A Two-Helix Minibinder on a Rhodococcus PE Domain: A Case Study in Recognition

The target is a PE domain-containing protein from Rhodococcus, and the stretch shown may be one domain of a longer chain. PE domains take their name from a proline-glutamate motif near the N-terminus.

Target sequence: MSSPEQSIQLDDDVAGAAAGELLGVATRVVEMKKRFVEAAEAFEADARLDGDVMPASKATVDFFKKAASEAGSNLVDSSDKLEQIGNAINGRIAEGQFEQAQTVSEVGAVDSGGTPR

The site is a largely helical surface. Its middle is nonpolar, with target residues such as Met32, Phe36, Phe43, Phe63, Phe64, Leu82 and Ile85. Charged target residues stand around it, among them Asp11, Glu21, Arg35, Asp46, Glu70, Lys81 and Arg92.

The binder is a 70-residue minibinder whose two helices, joined by a short loop, both face this surface.

Starting binder sequence: MSREERELRELLRAVRALRREVREIDARLAPVEAAFPAETREMRETVDAAQDLIDILERIIERLIRAFRR

Structure prediction before any mutation:
């Protein structure tokens, strides 16, 4: 005999742990953006000799700075989404077993969630 | 597929795209390290840390997708 409540409880425990990990990782993602930017700037500082950077070094500096900026922006966007999803999951778990009200899914044939075109 | 699962799959796709970007940085870093080993140390450490973080994110998102599946 399988119980939807046991399945939901297991999923809630897994989801809760994962949501907590997402929220904890979000701060590491922001720190990683700073590390990328700082590392690119440190390389630039070492490659500048009296303002005369060899052409190959200049291209490399330009690439690292651009890549750090792009990766940094994507990390920030990901961090925002991680926080939104983690908070949403935790909120649904904290409101209890609303997902366990999947018995309402027996009424799901009402098509209230869908938007037929 | 639920709305939550769809959003998590979109996030997973974004994380995999980020991994691709970091791998591109890694690939371009390697020859520069041969010429400037001390000067690239921080970038090497950052790339390695980012790859580890991306691996963690992917595993977390995959676990969440399983939690929302039926």
């Amino acid at each position: 005999m399988s119980s939807p409540e046991q399945s939901i409880q297991l999923d809630d425990d897994v989801a809760g742990a994962a949501a907590g990990e997402l929220l904890g990782v979000a701060t590491r993602v922001v720190e990683m953006k700073k590390r990328f930017v700082e590392a690119a700037e440190a390389f630039e500082a070492d490659a500048r000799l009296d303002g005369d950077v060899m052409p190959a070094s200049k291209a490399t500096v330009d690439f690292f700075k651009k890549a750090a900026s792009e990766a940094g922006s994507n990390l920030v966007d990901s961090s925002d989404k991680l926080e939104q999803i983690g908070n949403a999951i935790n909120g649904r778990i904290a409101e209890g077993q609303f997902e366990q009200a999947q018995t309402v899914s027996e009424v799901g044939a009402v098509d209230s969630g869908g938007t037929p075109r | 597929m639920s709305r939550e699962e769809r959003e998590l799959r979109e996030l997973l796709r974004a994380v995999r795209a980020l991994r691709r970007e970091v791998r591109e940085i890694d690939a371009r870093l390697a020859p520069v390290e041969a010429a400037f080993p001390a000067e690239t140390r921080e970038m090497r450490e950052t790339v390695d840390a980012a790859q580890d973080l991306i691996d963690i994110l992917e595993r977390i998102i995959e676990r969440l997708i399983r939690a929302f599946r039926r």

Every structure and every verdict on binding below is computed; none has been measured. Each trial alters the best design so far, called the parent, and a change is kept only if the variant replaces that parent.

Trial 1. Aspartate in place of Ile25 on helix 1, together with glutamine in place of Ala67 on helix 2, appears to impair predicted binding to the target severely. The starting design remains the parent. In it, the binder's Ile25 rests against the target's Phe36 and Ala67, while the binder's Ala67 has only slight contact with the target's Asp11, Val14 and Ala15. The model finds no dependable placement for the variant. A negative charge probably suits the nonpolar surroundings of position 25 badly, though the pair was tried together.

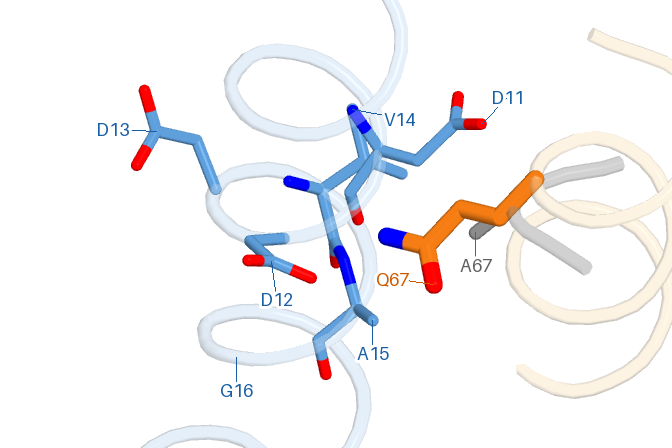
Close-up of glutamine in place of the binder's Ala67, laid onto the earlier design's pose, with the old side chain gray, the new one orange and the target's Asp11 to Gly16 blue. Here and below, any dashes link polar atoms that lie close in one sampled model; the description keeps to bonds found in a majority of the models.

Trial 2. When you put methionine in place of Leu11 into the binder, predicted affinity for the target falls, and the parent stands. Leu11 lies on helix 1, where it touches the target's Lys81, Leu82 and Ile85. The contacts of Met11 cannot be described with any confidence. Both side chains are nonpolar and similar in size, so simple chemistry does not explain the loss.

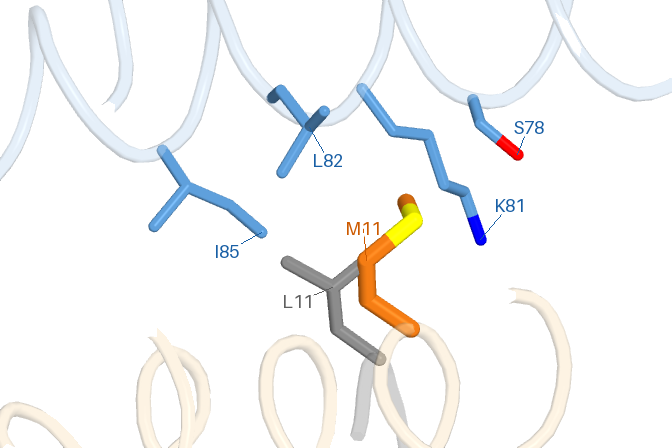
Close-up of methionine in place of the binder's Leu11, with the target's Ser78, Lys81, Leu82 and Ile85.

Trial 3. Once the variant with methionine in place of Glu39 is adopted, the binder is predicted to hold the target more tightly, and it becomes the new parent. Position 39 opens helix 2, beside the target's Phe43 and Asp46. Met39 touches the same two residues. The likely gain is in character: a nonpolar side chain suits Phe43, and a negative charge no longer sits near Asp46. Elsewhere, the binder's Leu11 picks up Ser78, and its Leu18 picks up Ala71 and Asn74.

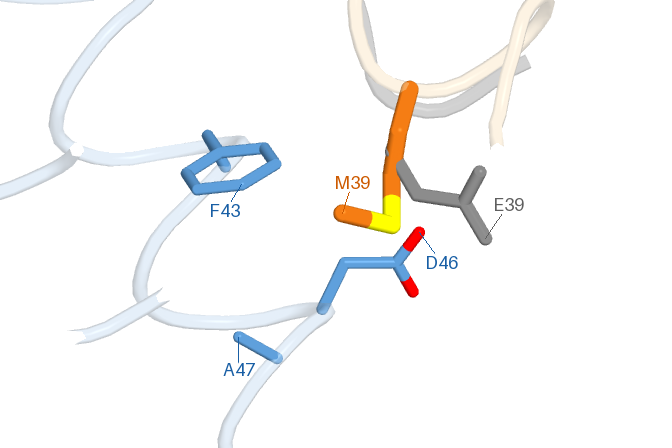
Close-up of methionine in place of the binder's Glu39, with the target's Phe43, Asp46 and Ala47.

Trial 4. Per the model, phenylalanine in place of Ala50 with tyrosine in place of Arg63, both on helix 2, probably lowers affinity for the target by a large margin. The parent keeps Ala50 and Arg63. There, Ala50 lies against the target's Met32 and Phe36, and Arg63 makes light contact with Val14. The variant's own contacts cannot be read reliably. Tyrosine gives up a positive charge in a region that includes the target's Glu21, which may matter, but the two changes are not separated here.

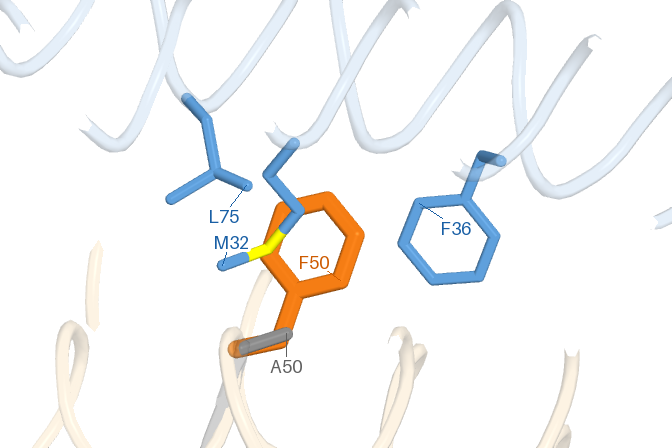
Close-up of phenylalanine in place of the binder's Ala50, laid onto the earlier design's pose, with the target's Met32, Phe36 and Leu75.

Trial 5. Entry for the variant with aspartate in place of Glu21 and leucine in place of Arg28, both on helix 1. Computed verdict: impaired binder, so the parent is unchanged. Glu21 had light contact with the target's Ala71 and Asn74; Asp21 forms a hydrogen bond to Asn74. Arg28 and Leu28 both lie against Phe63. The losses are nearby, where the binder's Leu18 no longer touches Ala71 or Asn74. The contacts at the changed positions do not account for the decline.

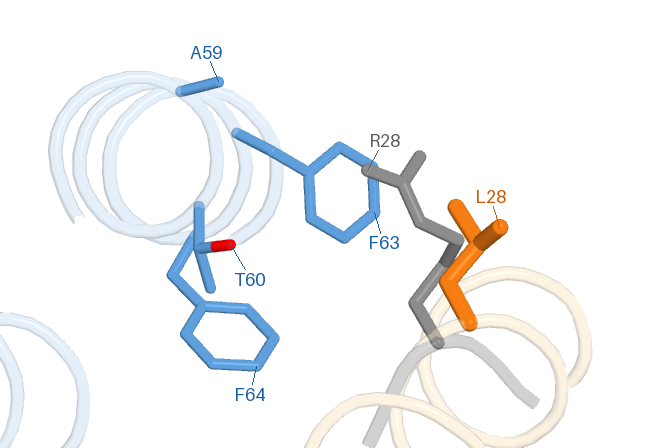
Close-up of leucine in place of the binder's Arg28, with the target's Ala59, Thr60, Phe63 and Phe64.

Trial 6. In terms of binding the target, valine in place of Glu7 presumably makes the binder inferior to the parent, which is retained. This too is a prediction. Glu7 is on helix 1 and touches the target's Ile85, as Val7 still does. Contacts fade at a distance instead: the binder's Leu18 loses Ala71, Leu53 loses Met32 and Ile61 loses Leu82. Nothing at position 7 itself explains the result.

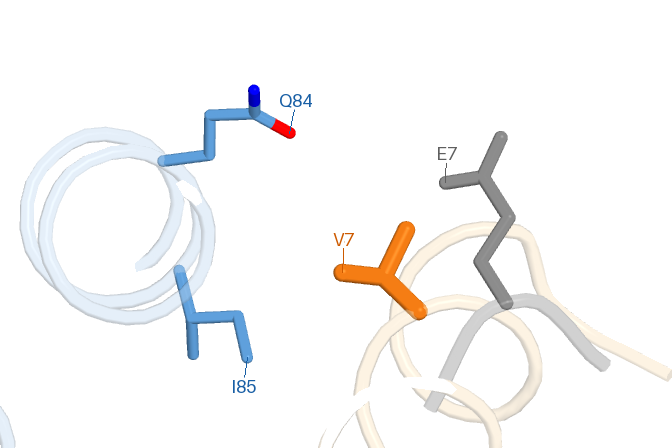
Close-up of valine in place of the binder's Glu7, with the target's Gln84 and Ile85.

Trial 7. Leucine in place of Glu45 and arginine in place of Phe68, both on helix 2, appear to impair predicted binding to the target, and neither is carried forward. Position 45 has only marginal contact with the target's Arg35, before and after. Phe68 had lain against the target's Ile89, whereas Arg68 keeps no lasting contact with the target. A charged side chain is probably a poor substitute for an aromatic one beside isoleucine, though Leu45 may also contribute.

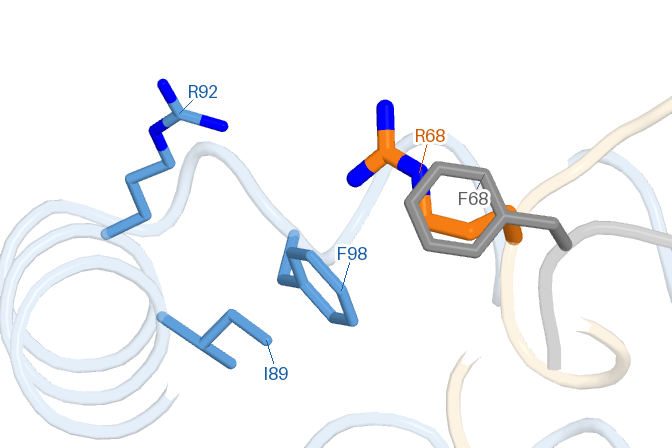
Close-up of arginine in place of the binder's Phe68, with the target's Ile89, Arg92 and Phe98.

Trial 8. When you put serine in place of Thr46 and valine in place of Ala67 into the binder, predicted affinity for the target falls steeply. The parent keeps both helix 2 residues. In it, Thr46 touches the target's Phe36, and the binder's Ala67 touches Val14. The variant has no placement that can be trusted. Both substitutions are small, and the contacts do not show why the predicted cost is so large.

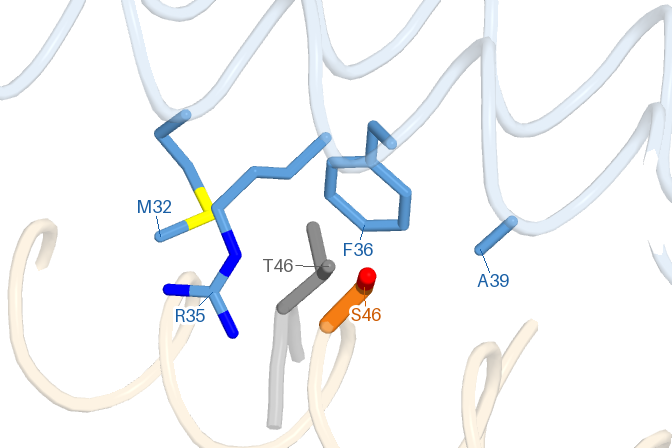
Close-up of serine in place of the binder's Thr46, with the target's Met32, Arg35, Phe36 and Ala39.

Trial 9. Once the variant with tryptophan in place of Leu8 on helix 1 and leucine in place of Ala49 on helix 2 is adopted, the binder is predicted to hold the target far more loosely. The parent is kept. Its Leu8 meets the target's Ile85, and its Ala49 meets Met32. The new side chains cannot be placed with assurance. Both are larger than those they replace, so lack of room is a reasonable inference, without showing which one matters more.

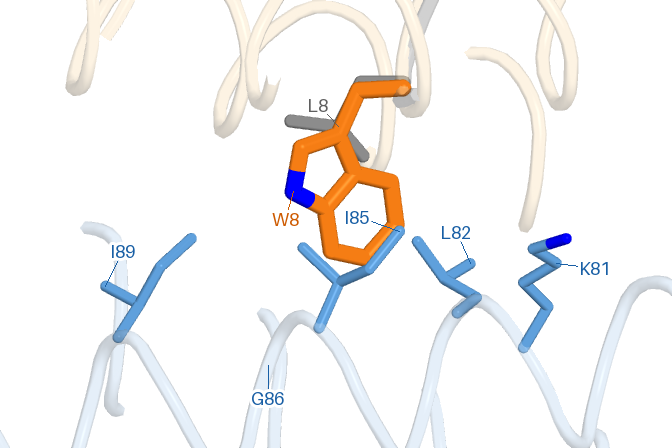
Close-up of tryptophan in place of the binder's Leu8, laid onto the earlier design's pose, with the target's Lys81, Leu82, Ile85, Gly86 and Ile89.

Trial 10. Per the model, tryptophan in place of Ile25 on helix 1 and tryptophan in place of Leu57 on helix 2 probably lower affinity for the target greatly, and the parent is unchanged. Ile25 sits against the target's Phe64 and Ala67, and Leu57 against Val25. No trustworthy arrangement emerges for either tryptophan. Aromatic character alone evidently does not secure a good prediction here; excess size is the likelier problem.

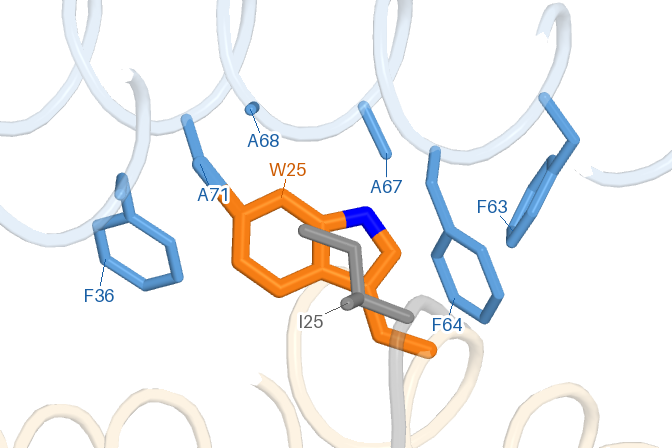
Close-up of tryptophan in place of the binder's Ile25, with the target's Phe36, Phe63, Phe64, Ala67, Ala68 and Ala71.

Trial 11. Entry for the variant with histidine in place of Glu7 on helix 1 and aspartate in place of Ala50 on helix 2. Computed verdict: severely impaired binder, and the parent stays. Glu7 touches the target's Ile85, while Ala50 lies against Met32 and Phe36. The variant's contacts remain unresolved. Aspartate probably brings an unwelcome charge to the nonpolar surface around position 50, but His7 came with it and may share the blame.

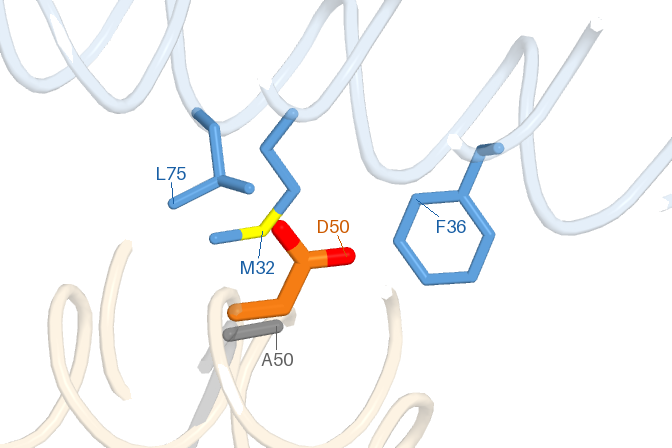
Close-up of aspartate in place of the binder's Ala50, laid onto the earlier design's pose, with the target's Met32, Phe36 and Leu75.

Trial 12. In terms of binding the target, glutamate in place of Phe36 in the loop and valine in place of Glu42 on helix 2 presumably make the binder superior to the parent. On this prediction, both changes go forward. The binder's Phe36 had touched the target's Val53; Glu36 makes no lasting contact. Glu42 had lain against Ala39, and Val42 touches both Ala39 and Ala42. A nonpolar side chain probably suits those alanines better, but the share owed to each change is unknown.

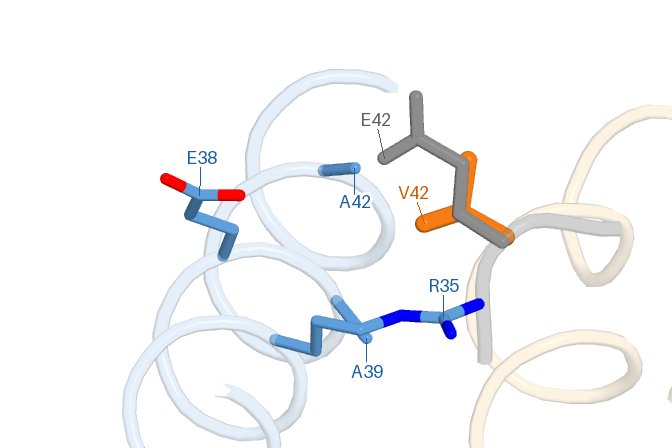
Close-up of valine in place of the binder's Glu42, with the target's Arg35, Glu38, Ala39 and Ala42.

Trial 13. Glutamate in place of Ala14 and glutamine in place of Glu21, both on helix 1, appear to improve predicted binding to the target, and the variant becomes the parent. Ala14 had only grazed the target's Ser78, whereas Glu14 forms a salt bridge with Lys81. Glu21 had light contact with Glu70 and Asn74; Gln21 forms a hydrogen bond to Asn74. Better charge matching is a plausible cause, with a negative group added near Lys81 and one removed near Glu70. The two contributions are not isolated.

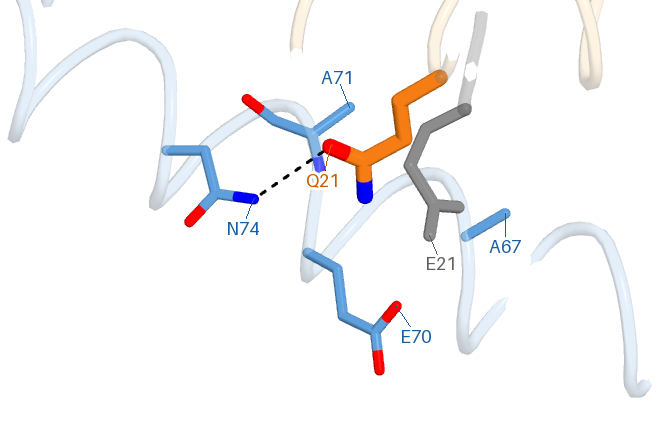
Close-up of glutamine in place of the binder's Glu21, with the target's Ala67, Glu70, Ala71 and Asn74.

Trial 14. When you put serine in place of Glu7 and lysine in place of Arg28 into helix 1, predicted affinity for the target falls, and the parent keeps its place. Ser7 still touches the target's Ile85. Lys28 keeps Phe63 and adds Thr60 and Phe64. Other contacts disappear, including that of the binder's Leu18 with Asn74 and that of its Glu24 with Phe63. The altered positions themselves offer no clear reason for the decline.

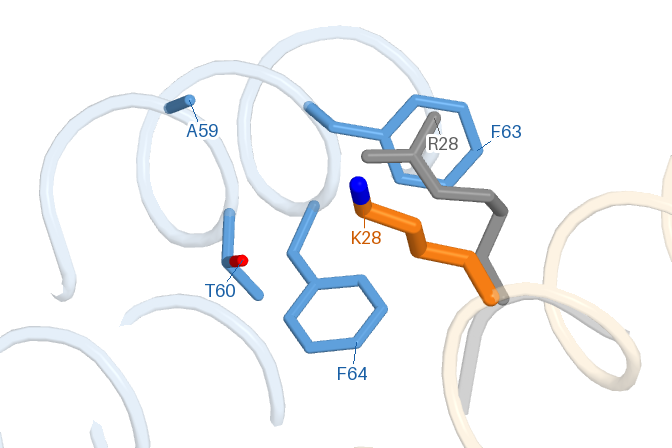
Close-up of lysine in place of the binder's Arg28, with the target's Ala59, Thr60, Phe63 and Phe64.

Trial 15. Once the variant with phenylalanine in place of Ala50 is adopted, the binder is predicted to hold the target about as before. It does not replace the parent, which keeps Ala50. On helix 2, Ala50 touches the target's Met32 and Phe36; Phe50 keeps both and reaches Ala71, Gly72 and Leu75 as well. Those extra contacts bring no clear predicted gain. The result also suggests that Phe50 need not have caused the large loss in trial 4, although the parent has since changed.

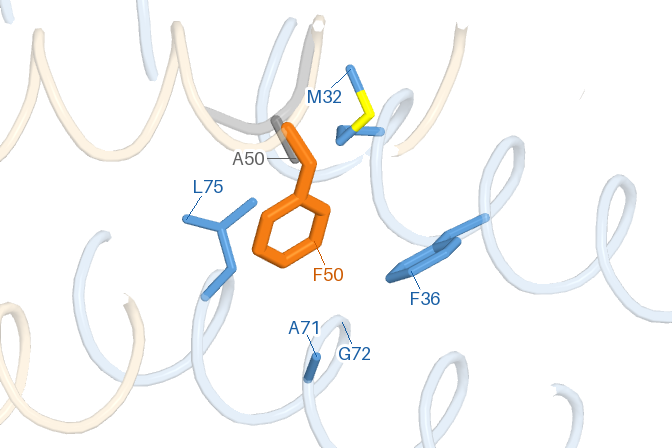
Close-up of phenylalanine in place of the binder's Ala50, with the target's Met32, Phe36, Ala71, Gly72 and Leu75.

Trial 16. Per the model, lysine in place of Arg28 on helix 1 and glutamate in place of Ala67 on helix 2 probably lower affinity for the target, so the parent stays. Lys28 again touches the target's Thr60, Phe63 and Phe64. The binder's Ala67 had met Leu10 and Val14; Glu67 keeps Val14 but comes close to Asp11, which carries the same charge. Repulsion there is a likely contributor, though Lys28 cannot be cleared.

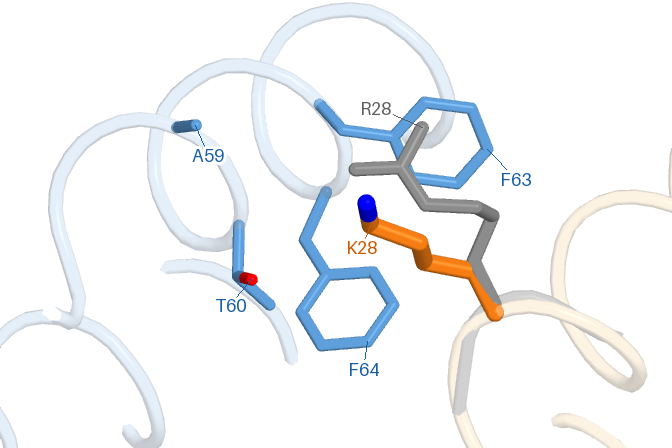
Close-up of lysine in place of the binder's Arg28, in the variant that also carries Glu67, with the target's Ala59, Thr60, Phe63 and Phe64.

Trial 17. Entry for the variant with tyrosine in place of Met39 and tryptophan in place of Thr46, both on helix 2. Computed verdict: severely impaired binder, and the parent is retained. Tyr39 keeps the target's Phe43 and Asp46 but loses Ala47. Trp46 keeps Phe36, gives up Arg35, and gains Met32 and Ala71. Farther off, the binder's Glu4 loses its salt bridge with Arg92. The added bulk may disturb the fit, but the pair cannot be untangled.

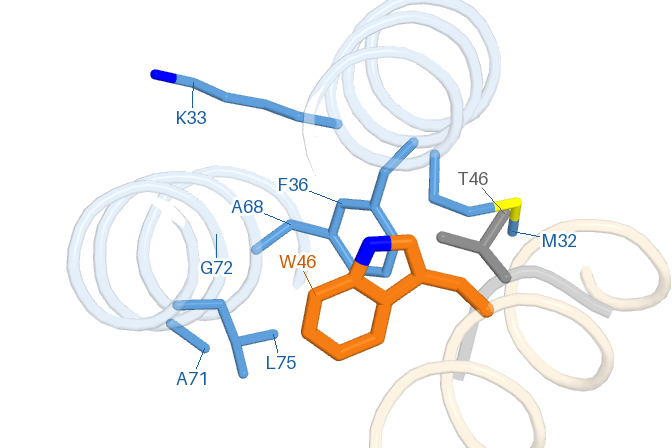
Close-up of tryptophan in place of the binder's Thr46, with the target's Met32, Lys33, Phe36, Ala68, Ala71, Gly72 and Leu75.

Trial 18. In terms of binding the target, tyrosine in place of Leu53 and serine in place of Ala67, both on helix 2, presumably make the binder far inferior to the parent, which is predicted to remain best. Leu53 had touched the target's Arg28, Val29 and Met32; Tyr53 loses Val29. The binder's Ala67 had met Leu10 and Val14, and Ser67 holds neither steadily. Added polarity at these largely nonpolar contacts is a possible cause, with the two effects unseparated.

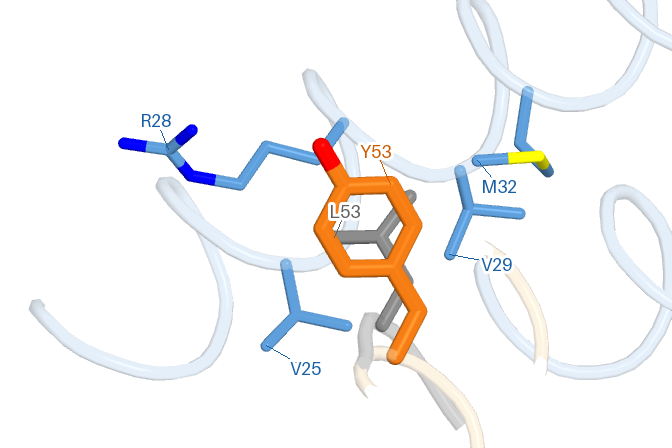
Close-up of tyrosine in place of the binder's Leu53, with the target's Val25, Arg28, Val29 and Met32.

Trial 19. Leucine in place of Glu7 and tyrosine in place of Leu11, both on helix 1, appear to impair predicted binding to the target, and the parent is kept. Leu7 still touches the target's Ile85. Tyr11 keeps Ser78, Lys81 and Leu82, adds Ile85, and forms a hydrogen bond to Ser78. Meanwhile, the binder's Leu18 loses Ala71, Glu24 loses Phe63 and Ala49 loses Met32. The local contacts look richer, so they do not explain the decline.

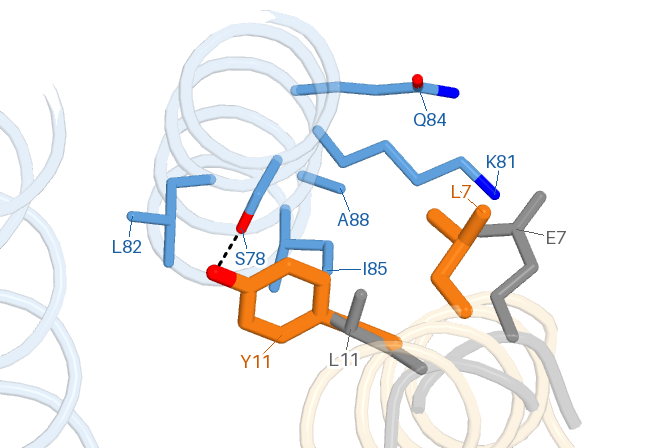
Close-up of leucine in place of the binder's Glu7 and tyrosine in place of its Leu11, with the target's Ser78, Lys81, Leu82, Gln84, Ile85 and Ala88.

The overall best is the parent set in trial 13. It differs from the starting design by Glu14, Gln21, Glu36, Met39 and Val42, and its predicted binding is far better.

Final binder sequence: MSREERELRELLREVRALRRQVREIDARLAPVEAAEPAMTRVMRETVDAAQDLIDILERIIERLIRAFRR

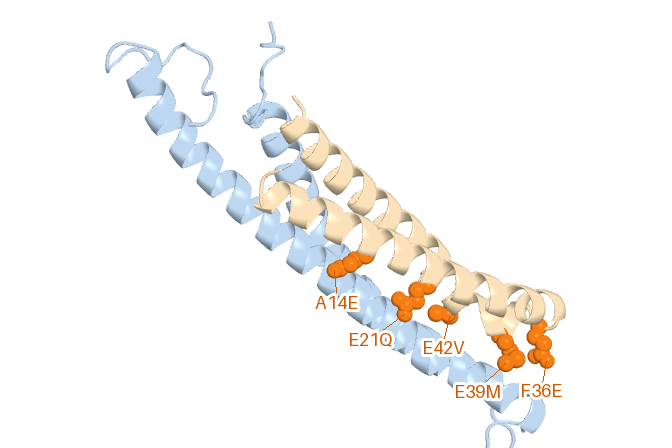
The whole final complex, with the target pale blue, the binder pale orange and the side chains that differ from the starting design shown as orange spheres.

What this target wants from a binder, as far as the predictions go, is a nonpolar core with charge placed carefully around it. On helix 1, the binder's Leu8, Leu11, Leu18, Ile25 and Leu29 line the target's surface from Ile85 to Phe64. The predictions favor keeping Leu11, since methionine alone lowers the outcome. They also favor a medium-sized nonpolar residue at position 25, where aspartate and tryptophan both accompany large losses. On helix 2, Met39, Val42, Met43, Leu53 and Leu57 continue the nonpolar contact, and Phe68 meets Leu10 and Ile89.

Charge pays where it finds its opposite. In the final model, Glu4 pairs with the target's Arg92, Glu14 with Lys81 and Arg63 with Glu21. Gln21 suits the neighborhood of Asn74 and Glu70. Methionine at position 39 is the clearest single gain, while the benefits at positions 14, 21, 36 and 42 were seen only in pairs.

Some positions call for restraint. Every replacement tried for the binder's Ala67, whether larger, polar or charged, accompanies a decline, always with a partner change. Glu7 and Arg28 are also best left alone on present evidence: valine at position 7 does worse by itself, and the other replacements at both positions do worse in company. Position 50 tolerates phenylalanine in the later parent but gains nothing clear from it, and aspartate there is best avoided. The broader caution is that a new contact, even a hydrogen bond, does not guarantee a better prediction; what the rest of the interface gives up counts too.